User: Which surface does this minibinder cover on the alpha/beta fold hydrolase from Hydrogenophaga intermedia?

Target: MASEALHMARAGKGDPLVMVHGYLGGSSQWTAELQALGAHLDVIAPDLPGFGKSRHLTSPDRIEGYASAVLHALDQLGVQRFHLLGHSMGGMIVQEMVRLAPTRVDRLVLYGTGPLGLLPGRFETMERSRERLAEDGVSSFSVQ

Starting binder: MTPAERILAGMKKLDPDITEADLDEQAAEYFGPLISPSNRRLFAAILPIPASPEEEEIQKDIVDIFLEDLVEAQ

Folding the sequences together gives this model.
């Protein structure tokens, strides 16, 4: 039976760090980090469904589908707890991963992500972010 | 300075008025108290779309501090 598993670039041993790429990306976004951090951490960089070496898999319509796919793949690897990093669209995906499995995430960074982090003066509520995604889908990050 | 203090200092370059309490409130609003910076097991840095190349570099510096802290905390 052909594998349906997400492709995961992985290097190293130690505390797991999951690095989630953005729109038009792939696990190759993290090549330098896999090399550098793999000396100290268990670095795991998925190719999201429809991207990179997972491009044969059907892309979900919504962020929730990507988040569920990554969590499922981590379950298959036996990775229960992890640090998370997400860039751009990957930032929205890791936010949803935390919502779905808050006790599994130790430390979190998301950067270059829209619609925003909650810095004073740049505030957008979770409800507004969800409304924007419902209107435009995942491609809304590429126009910002 | 601790890694957390360095990250807060970096975030103040993006918003000088930000405090640890603001980070806790931000994390609590989106993720609940398990993610707040005041819980040392759970630390989050949520960085918006940069408004300039200068902000982008500040964000990269903050991300580097975060990654160094992961290595050291292990």
């Amino acid at each position: 039976m052909a594998s349906e598993a997400l492709h995961m670039a992985r290097a190293g041993k130690g505390d797991p760090l999951v690095m989630v790429h953005g729109y038009l990306g792939g696990s190759s976004q993290w090549t330098a980090e896999l090399q550098a951090l793999g000396a100290h951490l268990d670095v795991i960089a998925p190719d999201l469904p429809g991207f990179g070496k997972s491009r044969h898999l059907t892309s979900p319509d919504r962020i929730e589908g990507y988040a569920s796919a990554v969590l499922h793949a981590l379950d298959q690897l036996g990775v229960q707890r992890f640090h998370l990093l997400g860039h751009s669209m990957g930032g929205m995906i890791v936010q949803e991963m935390v919502r779905l499995a808050p006790t599994r995430v130790d430390r979190l960074v998301l950067y270059g992500t829209g619609p925003l982090g909650l810095l004073p003066g740049r505030f957008e509520t979770m409800e507004r972010s969800r409304e924007r995604l419902a209107e435009d889908g995942v491609s809304s990050f590429s126009v910002q | 300075m601790t890694p957390a203090e360095r990250i807060l200092a970096g975030m103040k370059k993006l918003d000088p008025d930000i405090t640890e309490a603001d980070l806790d409130e931000q994390a609590a609003e989106y993720f609940g108290p398990l993610i707040s910076p005041s819980n040392r097991r759970l630390f989050a840095a949520i960085l918006p779309i940069p408004a300039s190349p200068e902000e982008e570099e500040i964000q990269k510096d903050i991300v580097d501090i975060f990654l160094e802290d992961l290595v050291e905390a292990q």

Reply: It covers the target's strand from R107 to Y111, pairing with it through binder residues 43 to 47. One binder helix lies against target V98 and M126, and another runs toward target L37, H40 and L41. All structures and binding effects here are a model's predictions, presumably reasonable but not measured.

User: Binder A45 pairs with target L108 and L110, and P48 rests on target L119 and R122. Is predicted binding lost with A45->V and P48->G?

Reply: No, it rises greatly, and this becomes the working design. V45 keeps the pairing and adds packing on target V109, while G48 forms backbone hydrogen bonds with target G112 and T113. Valine suits strands and glycine offers the amide hydrogen proline lacks, so either may help.

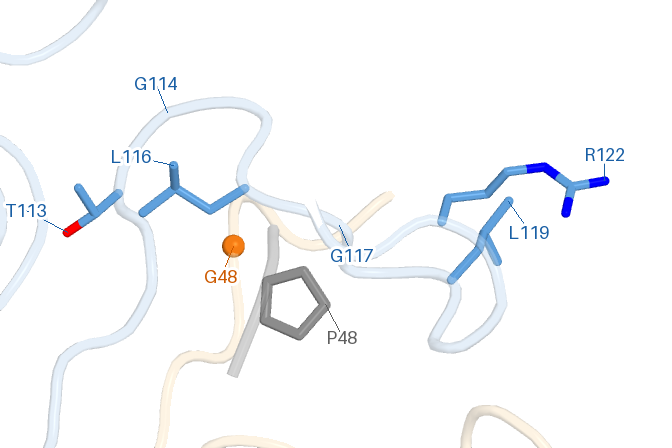
P48->G near target T113, L119 and R122, with the old side chain gray, the new orange and target residues blue. Each close-up shows one of several predicted models, with close polar atoms joined by dashes; the discussion ignores those that don't recur across predictions.

User: L42 touches target V105 and R107, and F66 covers target R107 to V109. Is L42->P with F66->L worth pursuing for predicted binding?

Reply: No, it is expected to bind worse. The pose shifts, P42 only grazes the target, and L66 retains just target V109. Reduced coverage of the strand may be responsible.

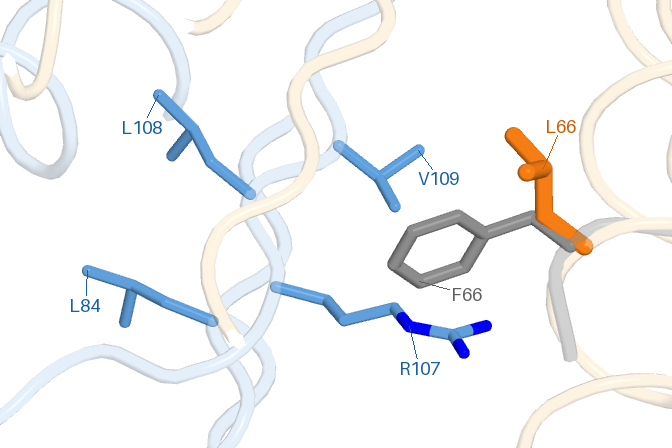
F66->L beside target R107, L108 and V109.

User: R41 and D69 brush target D106 and R107 respectively, and V71 contacts target H40 and L41. Where does a design with R41->L, D69->E and V71->A stand?

Reply: Behind the working design in predicted binding. Binder L41 and E69 make no lasting contact, and A71 reaches only target H40, perhaps being too small to span both residues.

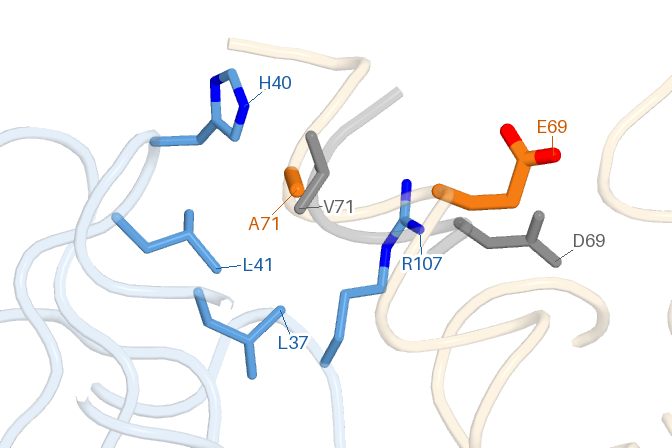
V71->A and D69->E with target H40, L41 and R107.

User: Q26 grazes target L116, N39 rests on target T103, and R41 brushes target D106. Would you expect Q26->E, N39->I and R41->I to destabilise the complex?

Reply: Yes, severely, in the prediction. No reliable pose emerges, and the modest original contacts don't explain why.

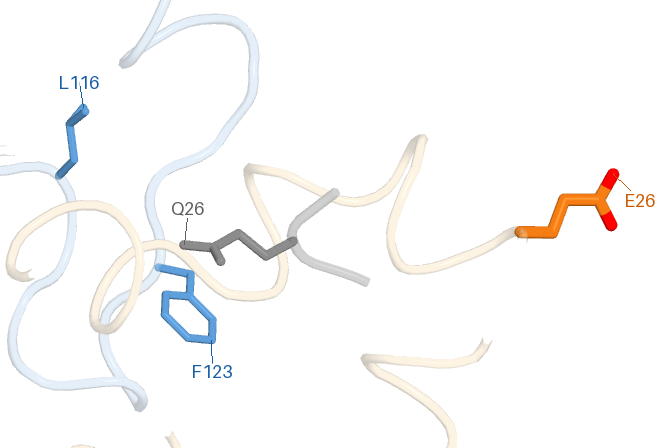
Q26->E laid onto the earlier pose, near target L116 and F123.

User: D22 has no lasting contact, while V71 sits on target H40 and L41. Does modelled binding fall with D22->L and V71->R?

Reply: Yes, sharply. The pose moves, L22 makes no stable contact, and R71 trades target L41 for L37. A long, charged side chain may fit this largely nonpolar patch poorly.

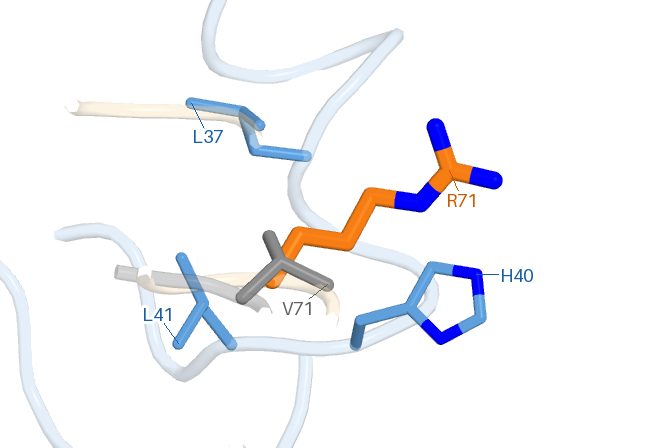
V71->R against target L37, H40 and L41.

User: L34 touches target R99, and F43 lies on target R107 while pairing with L108. Do the predictions make L34->S with F43->L worth pursuing?

Reply: Yes, it is predicted to bind better and becomes the working design. S34 loses contact and L43 keeps only the backbone pairing, but binder Y30 gains packing on target Q95 and V98 and a hydrogen bond to Q95. Smaller side chains may let its helix settle closer.

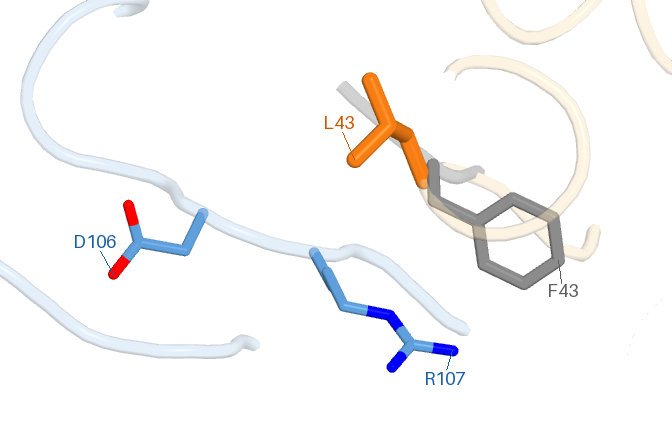
F43->L beside target D106 and R107.

User: L43 and G48 bond to the backbone of target L108 and G112, and L70 packs against target L17, H83 and R107. How do L43->Y, G48->A and L70->K together compare?

Reply: Far behind in predicted binding, with no trustworthy pose. Burying lysine at 70 could be costly, but so could extra bulk at 43 or 48.

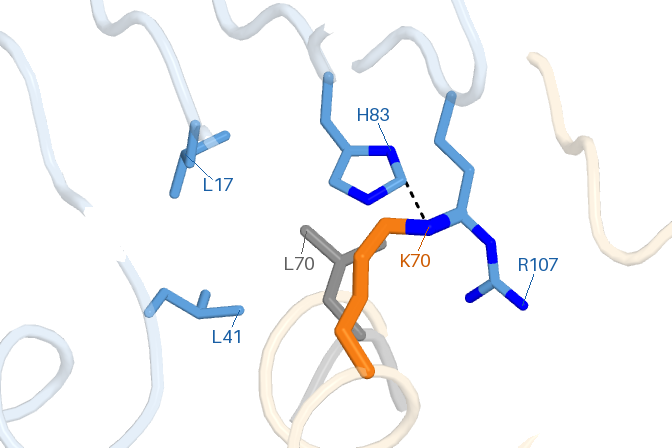
L70->K among target L17, H83 and R107.

User: L14 skims target L119 and P120. Q74 rests on target G14 and D15 and hydrogen-bonds to the backbone of D15 and H40. Are L14->V and Q74->G likely to destabilise the complex?

Reply: Yes, predicted binding drops steeply. V14 packs on target L119, but G74 hardly reaches target D15, and bonds to target R107 and G112 disappear elsewhere. Removing glutamine probably releases an anchor at the binder's end.

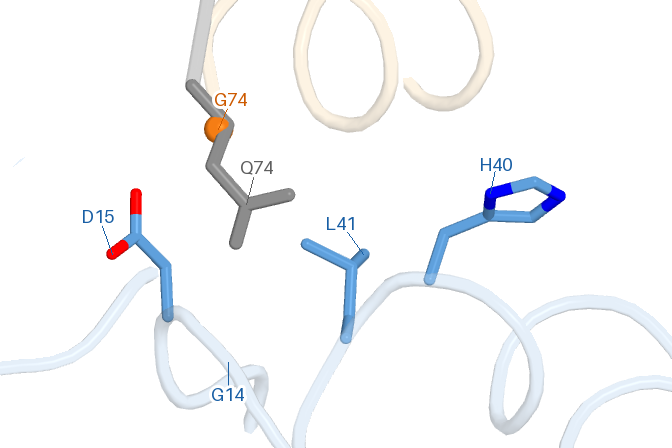
Q74->G near target G14, D15 and H40.

User: F66 spans target R107 to V109, and V71 meets target H40 and L41. Is computed binding lost with F66->Y and V71->I?

Reply: Yes, much of it. I71 keeps both partners, but Y66 loses target L108, and binder V45 and L70 leave target V109 and L17. The added bulk may disturb close packing.

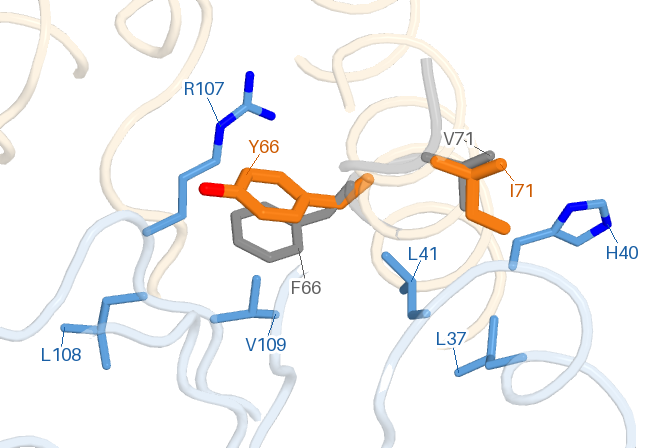
F66->Y and V71->I with target H40, L41 and R107 to V109.

User: I46 packs on target L110, L47 pairs with L110 and touches Y111, and D69 forms a salt bridge with target R107. Is a design with I46->V, L47->I and D69->E promising?

Reply: No, its predicted binding is weaker. Those contacts survive and I47 adds a backbone bond to target G112, though binder L42 loses its bond to target R107. The contacts offer no clear explanation.

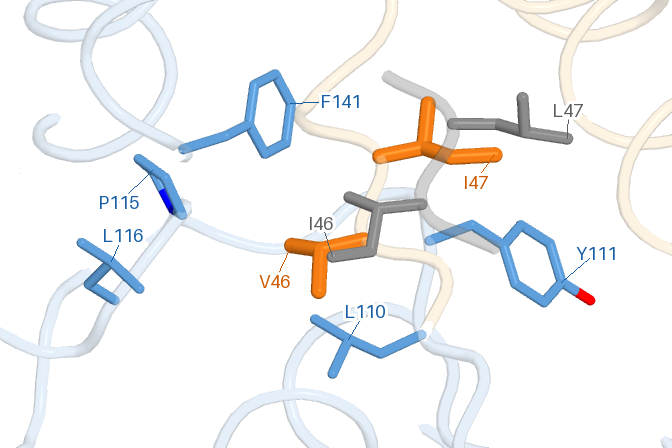
L47->I and I46->V beside target L110 and Y111.

User: L42 hydrogen-bonds through its backbone to target R107, and L67 contacts target L37 and L85. Where do L42->F and L67->M place the design?

Reply: Behind the working design, as modelled. The pose shifts and F42 loses contact, while M67 keeps both partners and adds target E33. The lost hydrogen bond may outweigh that addition.

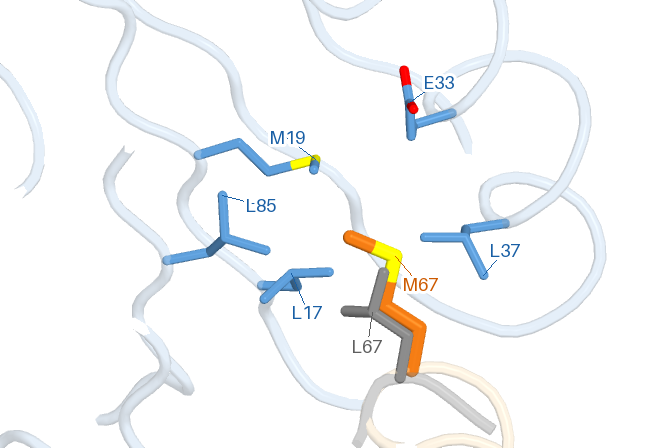
L67->M among target E33, L37 and L85.

User: Neither binder D15 nor E55 touches the target consistently. Would you expect D15->N and E55->D to destabilise the complex?

Reply: Yes, greatly: the prediction finds no dependable pose. Interface contacts don't account for this, and the binder's own fold might be affected.

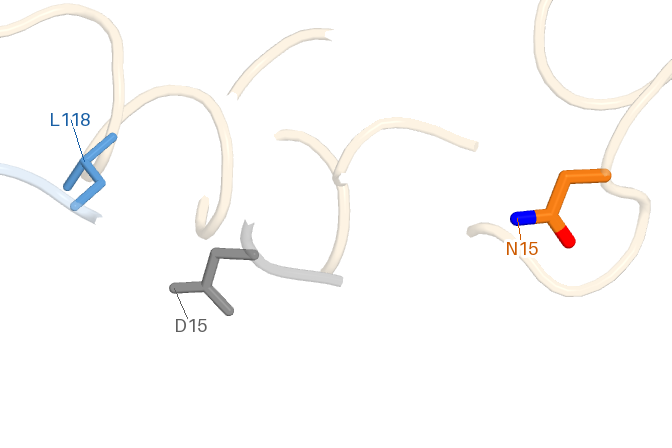
Binder D15->N laid onto the earlier pose, near target L118.

User: Y30 hydrogen-bonds to target Q95 and packs on Q95, V98, L108 and M126, while F66 covers target R107 to V109. Does predicted binding decline with Y30->L and F66->A?

Reply: Yes, it declines, and the pose changes. L30 touches target Q95 and L116, and A66 only target V109. Losing the ring at 66 plausibly contributes, though neither substitution is isolated.

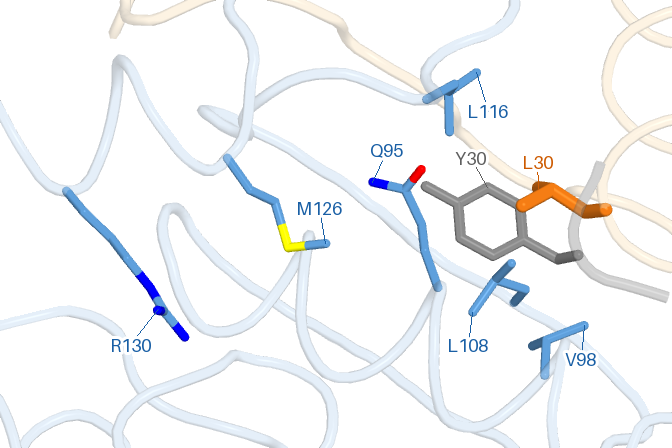
Y30->L near target Q95, V98, L116 and M126.

User: L47 pairs with target L110 and touches Y111. I49 lies on target T113 and G114, its backbone bonding to target R122. Is L47->I with I49->T worth pursuing?

Reply: No, it is computed to bind worse. I47 again adds a bond to target G112, but T49 exchanges its contacts for one hydrogen bond to target G114. Both designs containing I47 fall behind, so branching there may also be unfavorable.

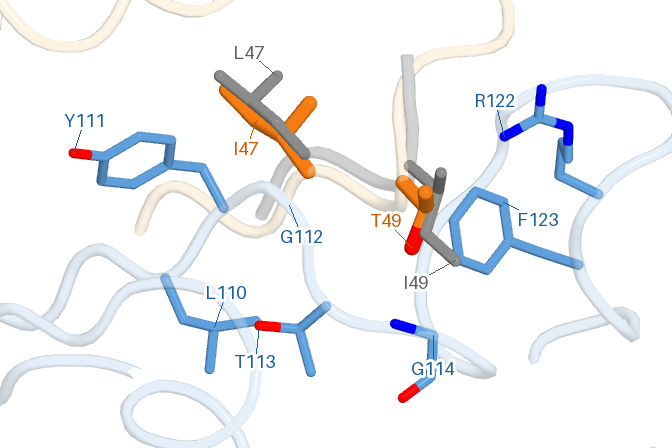
L47->I and I49->T along target L110 to G114.

User: F31 packs on target V105 and L108, I49 on target T113 and G114, and Q74 bonds to target D15 and H40. Where does a design with F31->Q, I49->L and Q74->K stand?

Reply: Far behind in predicted binding, without a credible pose. Glutamine may suit the hydrophobic patch under 31 poorly, but all three substitutions alter contact residues.

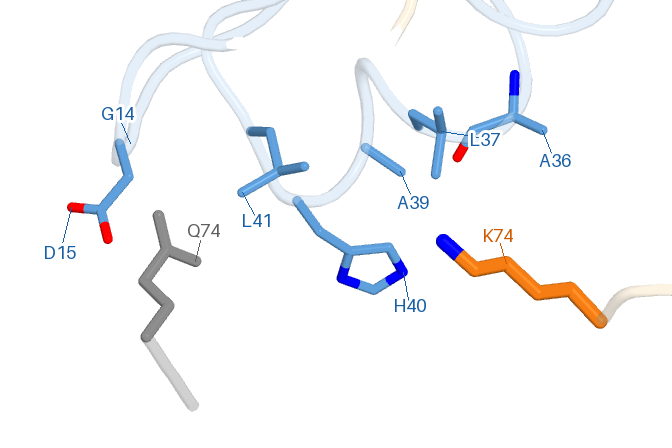
Q74->K laid onto the earlier pose, near target G14, D15 and H40.

User: E29 touches target M126, Y30 contacts target Q95, V98, L108 and M126, and A73 has no regular partner. Are E29->Y, Y30->A and A73->N expected to destabilise the complex?

Reply: No, it is likely stabilised, making this the working design. The pose shifts, and Y29 packs on target M126 and hydrogen-bonds to its backbone. A30 only skims target V98 and L108, and N73 stays free. The new tyrosine may compensate for the old one.

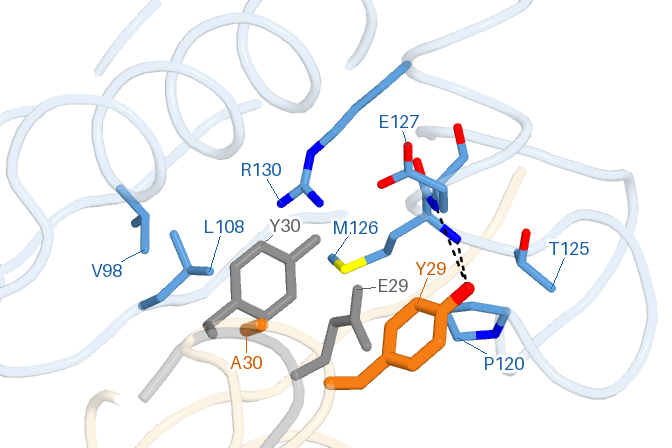
Y30->A and E29->Y near target V98, L108 and M126.

User: A44 grazes target L108, and I46 packs on target L110. Is modelled binding lost with A44->V and I46->N?

Reply: Yes, to a large degree. V44 packs on target L108 and N46 still meets L110, while binder L67 leaves target L85. Polar asparagine against leucine is a plausible cost, as is crowding at 44.

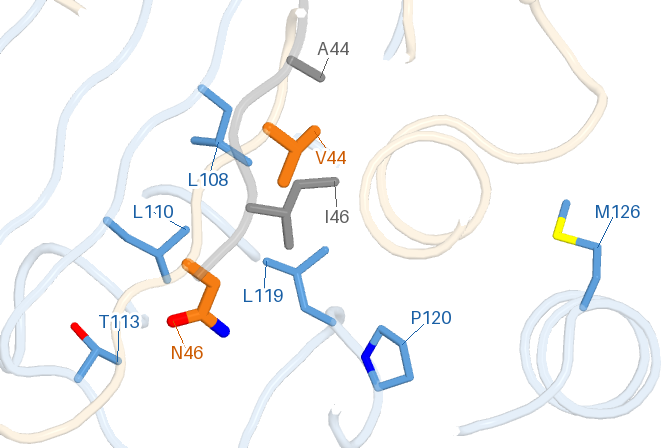
I46->N and A44->V beside target L108 and L110.

User: F31 packs on target V98, V105 and L108, L70 on target L17, H83 and R107, and V71 on target H40 and L41. Is a design with F31->K, L70->I and V71->I worth pursuing?

Reply: No, it is predicted to bind far worse, and no convincing pose appears. Charge in the hydrophobic site at 31 is one suspect.

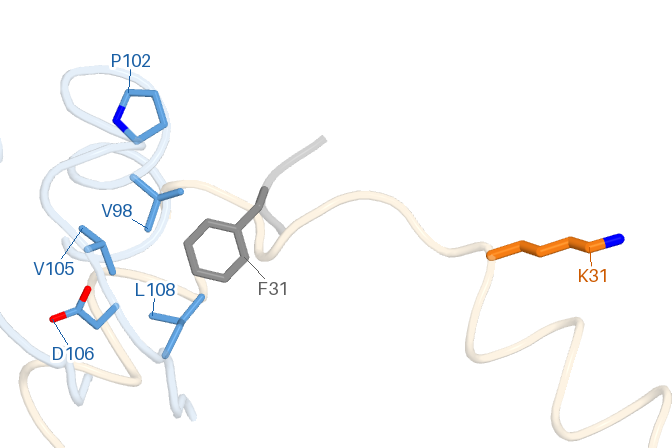
F31->K laid onto the earlier pose, among target V98, V105 and L108.

User: With those same original contacts, where do F31->K and L70->I stand when V71 is retained?

Reply: Also far behind in the prediction, with no reliable pose. The loss therefore doesn't require V71->I, though the other two substitutions remain unseparated.

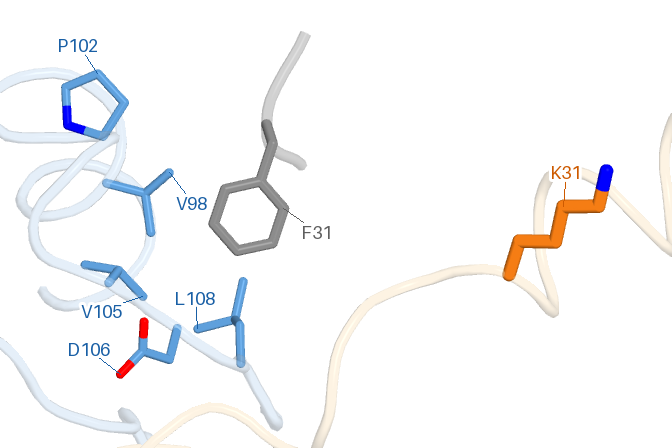
F31->K on the earlier pose, facing target V98, V105 and L108.

User: Which design is best overall?

Reply: The one carrying E29->Y, Y30->A, L34->S, F43->L, A45->V, P48->G and A73->N. It has a confidently modelled interface and far better predicted binding than the start.

Its sequence is: MTPAERILAGMKKLDPDITEADLDEQAAYAFGPSISPSNRRLLAVILGIPASPEEEEIQKDIVDIFLEDLVENQ

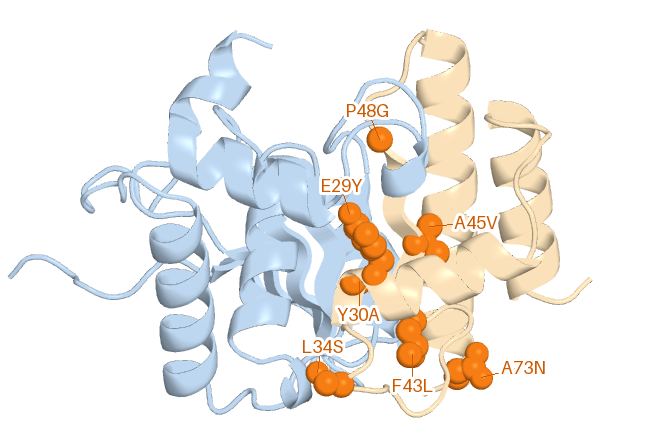
The whole final complex, with the target pale blue, the binder pale orange and side chains that differ from the start as orange spheres.

User: What does this target want from a binder?

Reply: The predictions favor backbone pairing along target L108 to G112, using binder L43, V45, L47 and a glycine at 48, with hydrophobic I46 on target L110. On one side they favor F31 against target V98, V105 and L108, and a tyrosine reaching target M126. On the other, they favor F66 over the strand, leucines at 67 and 70, and compact V71 on target H40 and L41. Polar contacts complete the interface: binder D69 and the L42 backbone with target R107, and Q74 with the backbone of target D15 and H40.

Since substitutions come in groups, individual effects remain inferences. Still, the predictions discourage polar or charged side chains at 31, 46, 70 and 71, replacing F66 or Q74, and assuming that a conservative substitution is harmless.